# Fitting a nanobody to RlmH

The target is RlmH from Acidobacteriaceae, an enzyme that methylates a pseudouridine in the RNA of the large ribosomal subunit. The site covers a helical face and a neighbouring strand, along with nearby loops.

The target sequence, possibly a single domain: MNRQAGRTPAYAILLDSRGKEYSSEEFAGQIGRLRDEGTQRLVLAVGPADGWSPEARQRADLLLSLGRMTLPHQLARVVLAEQVYRAFTILAGHPYHSGH

The starting binder, a nanobody: QVQLQESGGGLVQAGGSLRLSCAVSGSSFIILAMGWYRQAPGKQREFVASISSDGGTYYRDSVKGRFTISRDNAKNTVYLQMNSLKPEDTAVYYCNAIVMYLGEGIEIERYWGQGTQVTVSS

This is the structural model for those sequences.
């Protein structure tokens, strides 16, 4: 019997113009890997108006870009939520613990 | 906070059927996916079935054709209809939910129920 006494740390994805760009399928692949590895919490942060500090970028688990165009904070958040939702619809086709 | 409540477990003869339910309660979240895992004594927890928010369903190969996952969106409840049960299906069945919280950023969390025992006698 496994007991967990405390909260699992979050995997942190920061939205940053210098981050990696993904197709929707590639992003779903990243989410699926985290799920299959047992990740309990995932946080995706849009960030302050002036951008992330170098220290914050260094501490992040993944830097993500939604492309080269500038998006206002609220719209970026909506786009990110849509892509997370879409990732789980795409993942609906990937078997859990199928060896990859 | 999210809470998962499983029900429907029990003892059944091989070849029989059971229907598990898992109700999700709480506020201020979006359900991205729900599913069932199971764990037999001395074994690792294994995936059984899942259903995504758009209705896509997926099954472990050994249960495909025998188990059916479904969802009642109005009640935030997922069901697992288990037919043609075999002794190897004996396990504690855990409901799982993956939810999204919308705030300053986006937070995705996994939640587990307490489990419900399913025992299939030969």
């Amino acid at each position: 019997m496994n007991r967990q006494a405390g909260r699992t740390p979050a995997y942190a994805i920061l939205l940053d113009s210098r981050g990696k760009e993904y197709s929707s399928e590639e992003f779903a692949g990243q989410i699926g890997r985290l799920r299959d590895e047992g990740t309990q919490r995932l946080v995706l942060a849009v960030g302050p108006a002036d951008g992330w500090s170098p220290e914050a970028r260094q501490r992040a688990d993944l830097l993500l870009s939604l492309g080269r165009m500038t998006l206002p904070h609220q719209l970026a958040r909506v786009v990110l939520a849509e892509q997370v939702y879409r990732a789980f619809t795409i993942l609906a086709g990937h078997p859990y613990h199928s060896g990859h | 906070q999210v809470q998962l409540q499983e029900s429907g477990g029990g003892l059944v003869q091989a070849g029989g059927s059971l229907r598990l339910s898992c109700a999700v309660s709480g506020s201020s979240f979006i359900i991205l996916a729900m599913g069932w895992y199971r764990q037999a004594p001395g074994k690792q927890r294994e995936f059984v079935a899942s259903i995504s928010s758009d209705g896509g369903t997926y099954y472990r190969d050994s249960v495909k054709g025998r188990f059916t996952i479904s969802r009642d969106n109005a009640k935030n409840t997922v069901y697992l209809q288990m037919n043609s049960l075999k002794p190897e299906d004996t396990a504690v069945y855990y409901c799982n939910a993956i939810v999204m919280y919308l705030g300053e950023g986006i937070e995705i969390e996994r939640y587990w129920g307490q489990g419900t025992q399913v025992t299939v006698s030969s």

Residues are numbered sequentially along each chain, not by an antibody scheme. All structures and binding effects here are inferred by computation rather than observed.

At the start, the binder's CDR1 and CDR2 loops face the target helix bearing Tyr85, Phe88 and Thr89, while CDR3 runs alongside target residues Gln40 to Leu44. Each trial mutates the template, meaning the best binder so far.

## 1. What does Ser53→Gly do in CDR2?

Predicted binding is improved. The serine rests against target Tyr85 and hydrogen-bonds to it, whereas glycine only grazes it. Its neighbours take over: binder Asp54 forms a backbone hydrogen bond to Tyr85, and binder Ile30 settles against the ring. In CDR3, Ile106 also reaches target Arg77. Glycine's flexibility may let CDR2 sit more comfortably, and the mutation joins the template.

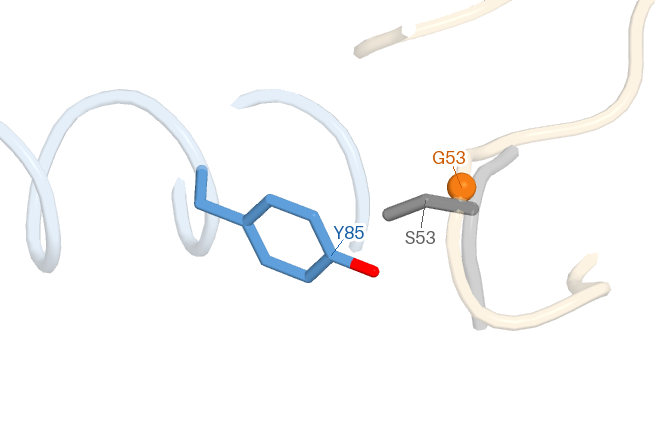
Ser53→Gly beside target Tyr85, with the old side chain in gray, the new in orange and target residues in blue. Throughout, dashed lines are the polar contacts of just the one model drawn; the description keeps to bonds found in a majority of the models.

## 2. What happens with Tyr58→Gly?

By the model, this design is more likely to bind. The CDR2 tyrosine lies against target Pro95, while glycine merely brushes target Ala92. Losing a contact does not explain a gain, though the ring may have been crowding this edge of the site. Gly58 is kept.

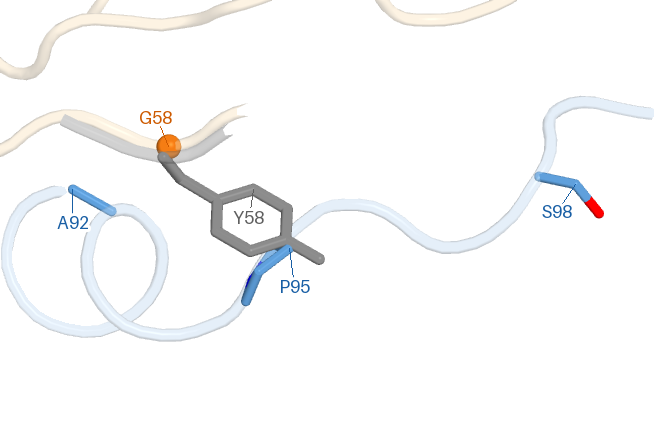
Tyr58→Gly with target Ala92, Pro95 and Ser98.

## 3. How does Gly103→Thr affect CDR3?

Predicted binding is essentially unchanged. Both residues hydrogen-bond to target Arg77 through their backbone, which needs no particular side chain. Binder Glu104 adds a backbone hydrogen bond to target His73 without clear benefit, so Gly103 stays.

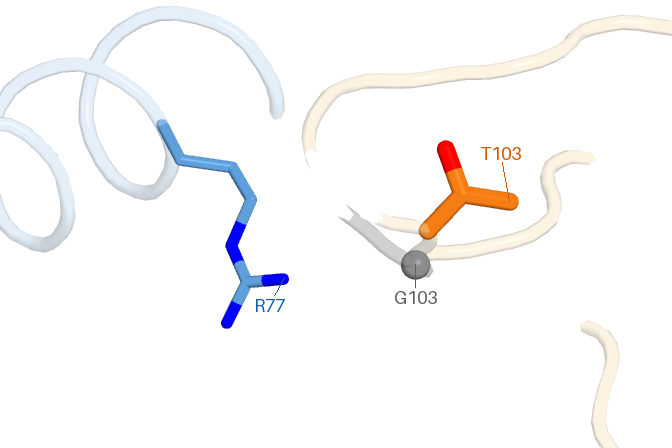
Gly103→Thr next to target Arg77.

## 4. What comes of Gly56→Ser + Ile108→Leu?

The pair is predicted to be harmless, but no advance. In CDR2, Ser56 only skims target Thr89 and Ala92. In CDR3, Leu108 keeps the isoleucine's backbone pairing with target Leu42 and its contacts with Leu42 and Val84, and adds target Phe88. Binder Arg110, however, ends up near the like charge of target Arg35, perhaps offsetting any gain. Neither mutation is kept.

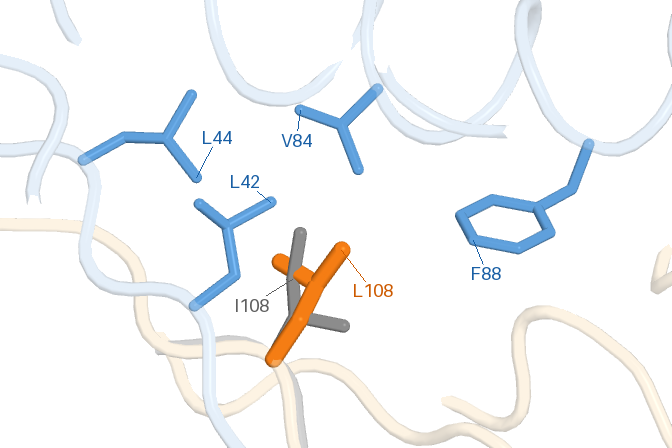
Ile108→Leu among target Leu42, Leu44, Val84 and Phe88.

## 5. What about Gly105→Tyr + Ile106→Leu?

These CDR3 mutations are expected neither to help nor to hurt. Tyr105 reaches target Met1, Val43 and Ala45, where glycine made little contact at all. Leu106 reproduces the isoleucine's backbone pairing with target Leu44 and its nonpolar contacts with Leu44, Leu80 and Ala81. Covering more surface is not automatically an advantage, and the template stands.

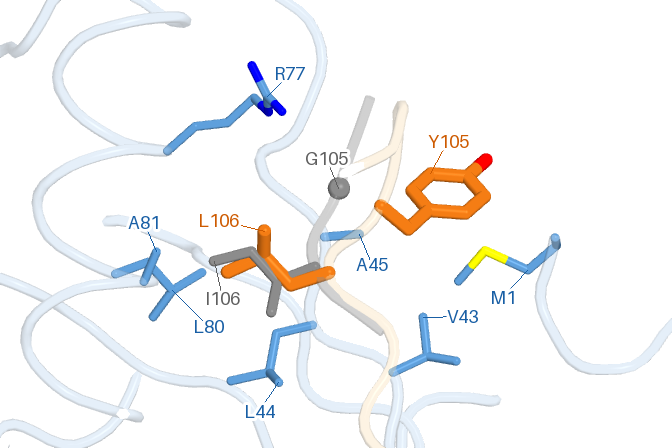
Gly105→Tyr + Ile106→Leu with target Met1, Val43, Leu44, Ala45, Leu80 and Ala81.

## 6. How does CDR2 respond to Ser52→Gly + Thr57→Phe?

Predicted binding is reduced. Gly52 gives up the serine's faint contacts with target Phe88 and Thr89, and Phe57 does no more than the threonine, just grazing target Ala92. Binder Asp54 also loses its backbone hydrogen bond to target Tyr85. The loop may have shifted, but neither mutation can be singled out. Both are dropped.

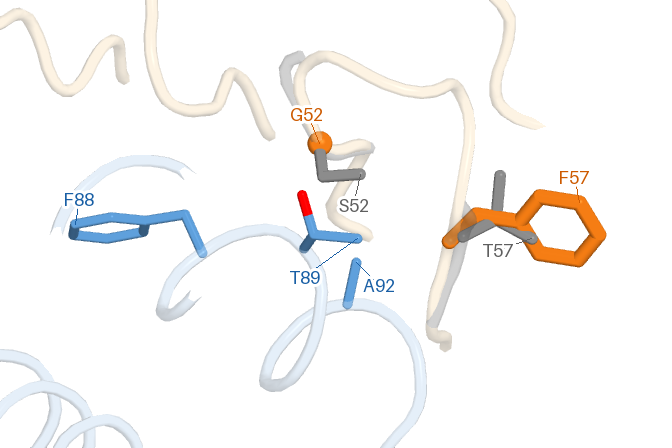
Ser52→Gly + Thr57→Phe near target Phe88, Thr89 and Ala92.

## 7. What is the effect of Glu109→Leu?

The design is about as likely to bind, by the model. Leucine still leans on target Arg41 but cannot form the glutamate's salt bridge, and binder Glu107 slips off target Val43. That salt bridge seems dispensable, perhaps because Glu107 also pairs with Arg41. The template retains Glu109.

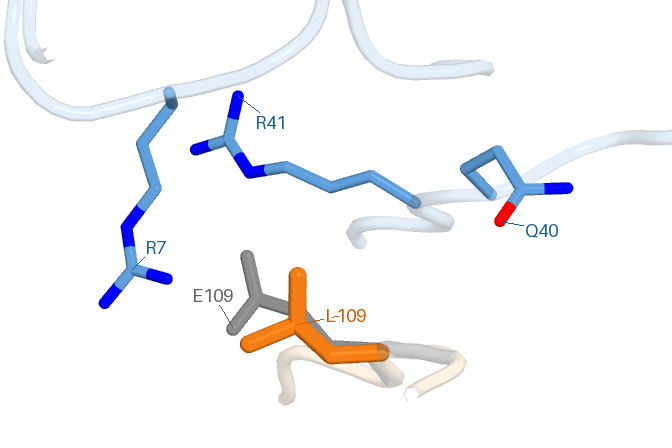
Glu109→Leu with target Arg7, Gln40 and Arg41.

## 8. Where does Gly56→Arg + Ile98→Phe + Ile108→Val lead?

Together, these are predicted to be helpful. Arg56 lays its long side chain across target Thr89, Ala92 and Gly93, a stretch glycine hardly reached, and binder Asp54 gains a hydrogen bond to Thr89.

In CDR3, Phe98 takes the isoleucine's place against target Arg35 and Phe88, where an aromatic ring can suit both a cation and another ring. Val108 stays paired with target Leu42 and trades target Val84 for Phe88. The credit cannot be divided, and all three enter the template.

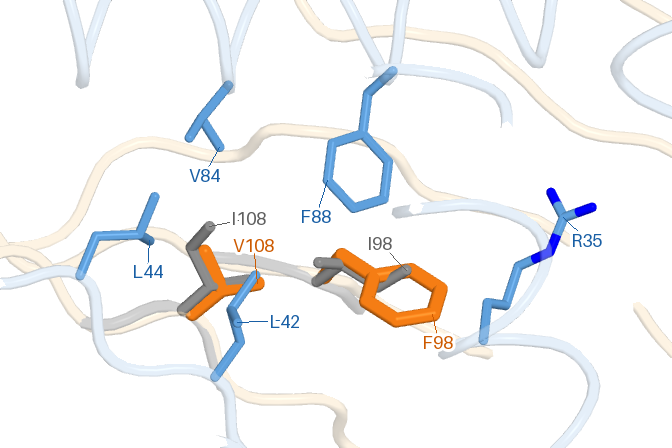
Ile98→Phe + Ile108→Val with target Arg35, Leu42, Leu44, Val84 and Phe88.

## 9. What does Ile30→Thr mean for CDR1?

The swap leaves predicted binding about where it was. Threonine, branched like isoleucine but more polar, still rests against target Tyr85. Binder framework residues Tyr37 and Phe47 pick up contacts with target Tyr96, to no evident advantage. Ile30 remains.

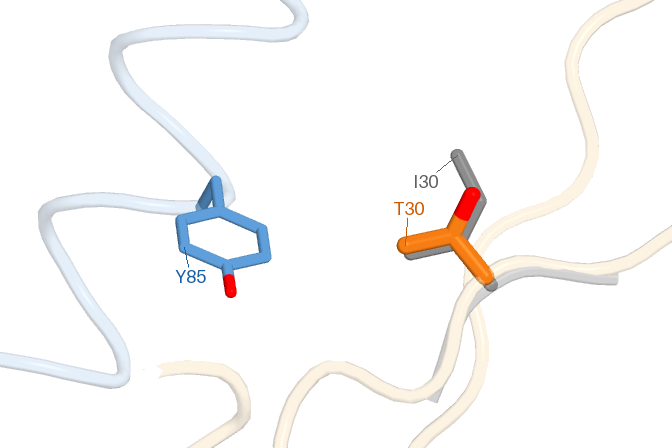
Ile30→Thr beside target Tyr85.

## 10. What follows from Glu104→Asp?

No real change in binding is predicted. The CDR3 glutamate only grazes target Arg77, and the shorter aspartate only grazes Arg77 and His73. Neither acid forms a salt bridge, so length appears to matter little. The mutation is not adopted.

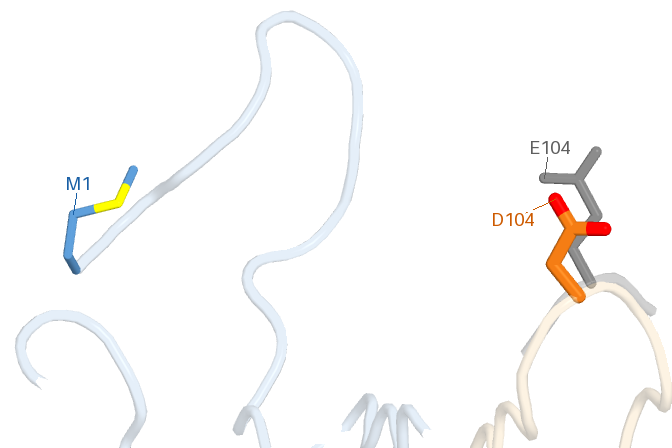
Glu104→Asp, shown with target Met1.

## 11. How does Leu102→Ser fare?

It is expected to be neutral. This CDR3 leucine sits loosely near target Arg77 and Ala81, whereas serine hydrogen-bonds to Arg77. Binder Phe47 gains contact with target Pro95, but binder Ile106 loses target Leu80. These shifts may cancel, and Leu102 stays.

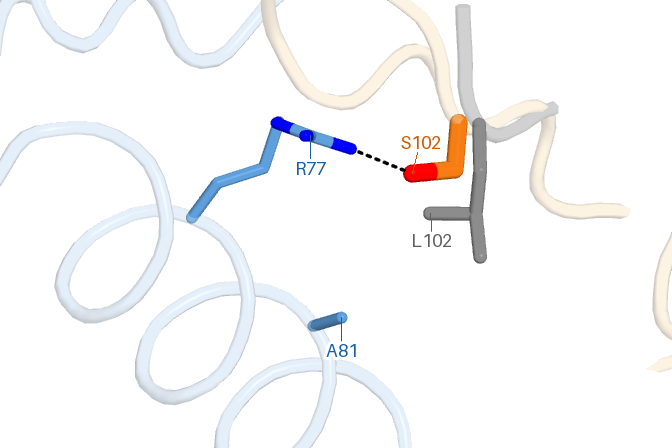
Leu102→Ser near target Arg77 and Ala81.

## 12. What does Arg56→Ser + Glu107→Ser + Arg110→Tyr bring?

This combination is expected to hurt. Ser56 cannot cover the target helix as arginine does, and binder Asp54 loses its hydrogen bond to target Thr89. Ser107 forfeits the salt bridge to target Arg41 and most of the contact with target Val43.

Tyr110 keeps the backbone pairing with target Gln40 and lies against target Arg35, Thr39 and Gln40, but lacks the arginine's hydrogen bond to the Arg35 backbone. Any of these losses could contribute, and the template is left alone.

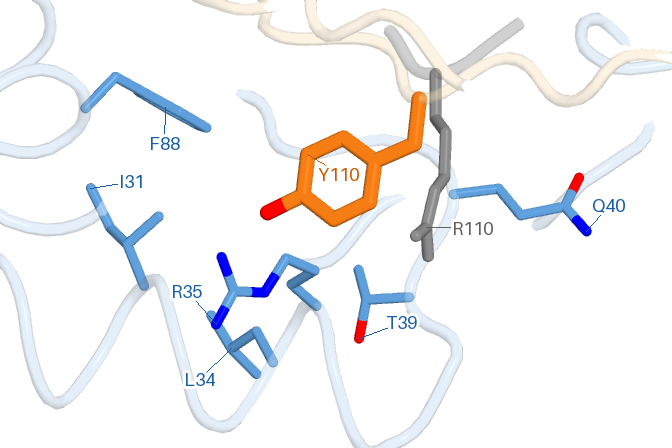
Arg110→Tyr with target Arg35, Thr39, Gln40 and Phe88.

## 13. What results from Asp54→Ile + Phe98→Gly + Glu104→Ser?

The model makes this design less likely to bind. Ile54 still touches target Tyr85 and Thr89 but hydrogen-bonds to neither. Gly98 vacates the space against target Arg35 and Phe88, and binder Arg110 loses its bond to the Arg35 backbone. Ser104 is as peripheral as the glutamate.

New contacts elsewhere, including a hydrogen bond from binder Ser50 to the backbone of target Ala92, do not compensate. Positions 54 and 98 are the likelier causes, and all three mutations are discarded.

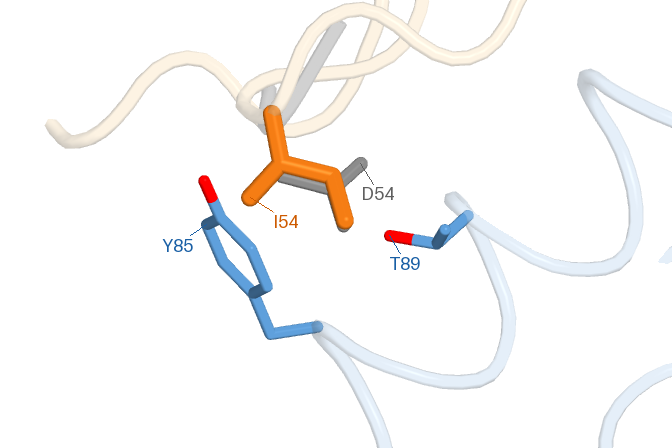
Asp54→Ile against target Tyr85 and Thr89.

## 14. What does Leu32→Pro do in CDR1?

Predicted binding holds roughly steady. Proline keeps the leucine's contacts with target Tyr85 and Phe88 but not Val84. Binder Asp54 loses both hydrogen bonds and binder Met100 leaves target Ala81, while the framework gains contacts with target Pro95 and Tyr96. The Asp54 bonds therefore seem not to be essential in every setting. Leu32 is retained.

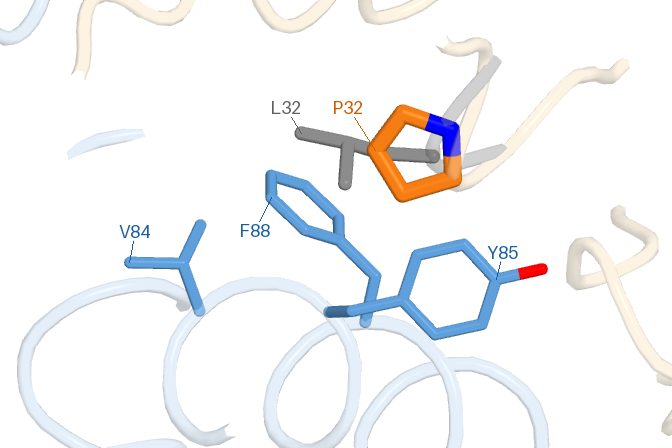
Leu32→Pro with target Val84, Tyr85 and Phe88.

## 15. What happens with Leu32→Arg + Ser50→Ile + Phe98→Arg?

Predicted binding is sharply reduced, and the binder can no longer be placed reliably on the target, so there are no new contacts to read. In the template, Leu32 and Phe98 both touch target Phe88, while Ser50 only brushes target Ala92. Two arginines would plausibly put charge on a greasy patch, with Arg98 also facing target Arg35. Ile50's share is unknown, and none is kept.

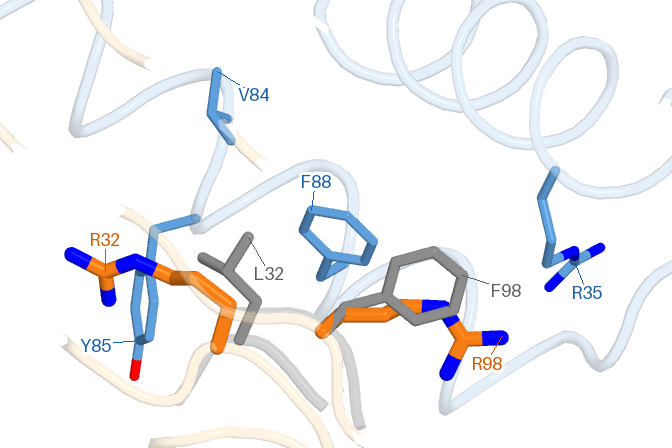
Leu32→Arg + Phe98→Arg with target Arg35, Val84, Tyr85 and Phe88.

## 16. What is the result of Leu32→Ile + Asp54→Tyr?

The pair is predicted to be harmful. Ile32 holds target Tyr85 and Phe88 but misses Val84. Tyr54 still touches Tyr85 and Thr89, but exchanges the aspartate's hydrogen bonds to them for one to target Glu82, while binder Ser52 bonds to Thr89 instead.

Trial 14 loses similar contacts at no clear cost, so those losses alone do not explain the result. Tyrosine's bulk or isoleucine's shape may matter. Both mutations are set aside.

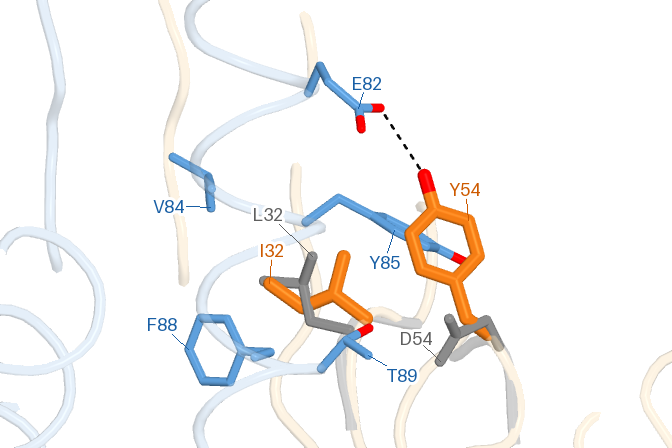
Leu32→Ile + Asp54→Tyr with target Glu82, Val84, Tyr85, Phe88 and Thr89.

## 17. How does Ala33→Leu + Ser50→Tyr play out?

These two are expected to help. Both replace small residues that scarcely reach the target. In CDR1, Leu33 fits against target Phe88 and Ala92. In CDR2, Tyr50 lies against target Ala92 and Pro95 and hydrogen-bonds to target Arg35. Binder Phe47 also gains contacts with target Pro95 and Tyr96. The larger side chains probably fill spare room, though neither is tested alone. Both are carried forward.

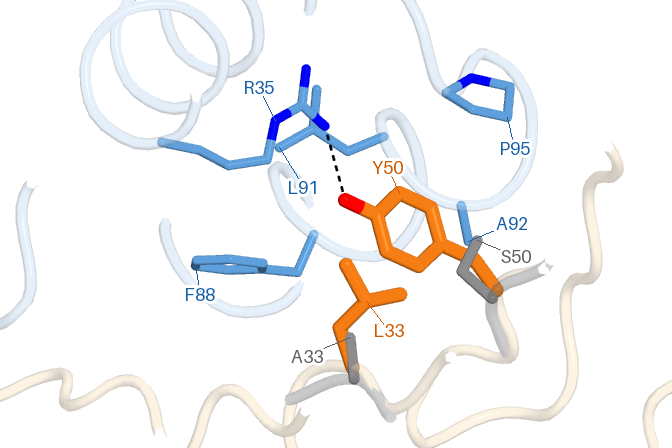
Ala33→Leu + Ser50→Tyr with target Arg35, Phe88, Leu91, Ala92 and Pro95.

## What this target wants from a binder

The best design overall comes from trial 17 and carries Ala33→Leu + Ser50→Tyr + Ser53→Gly + Gly56→Arg + Tyr58→Gly + Ile98→Phe + Ile108→Val. By the model, it is far more likely to bind than the starting nanobody, and its interface is predicted with confidence.

Its sequence: QVQLQESGGGLVQAGGSLRLSCAVSGSSFIILLMGWYRQAPGKQREFVAYISGDGRTGYRDSVKGRFTISRDNAKNTVYLQMNSLKPEDTAVYYCNAFVMYLGEGIEVERYWGQGTQVTVSS

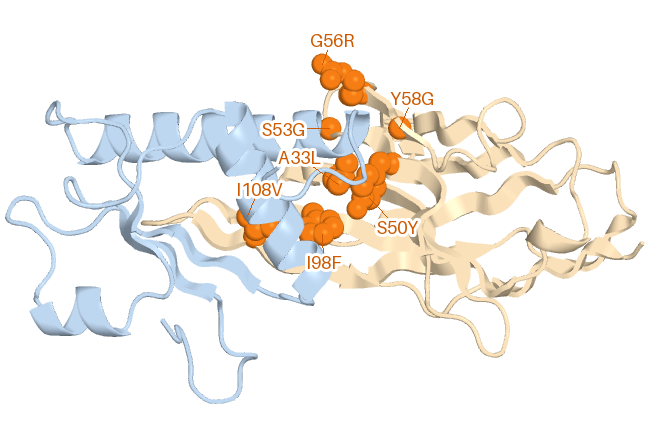
The final complex, with the target in pale blue, the binder in pale orange and side chains that differ from the start as orange spheres.

The predictions favor a nonpolar cluster around target Phe88, supplied by binder Leu32, Leu33, Phe98 and Val108. Binder Met100 and Ile106 extend that cover toward target Val84, Ala81 and Leu80, and framework Phe47 meets target Pro95 and Tyr96.

In CDR2, they favor glycine at 53 and 58, the two mutations that improve predicted binding on their own. Gly58 ends up backbone-bonded to target Ala92. The preferred combinations also have a hydrogen-bonding aromatic at 50, a small polar aspartate at 54 and a long arginine at 56.

In CDR3, the favored design pairs the backbone of binder residues 106, 108 and 110 with target Leu44, Leu42 and Gln40. Binder Arg110 also bonds to the backbone of target Arg35. Binder Glu107 and Glu109 meet target Arg7 and Arg41, although Glu109 appears replaceable. Binder positions 30 and 102 to 104 tolerate the substitutions tried.

The warnings all come from combined mutations, so they are less specific. The predictions argue most strongly against the set that puts arginines at binder positions 32 and 98. They also disfavor sets that empty position 98, put a bulkier, less polar residue at 54, strip the charged side chains from 56, 107 and 110, or pair Gly52 with Phe57.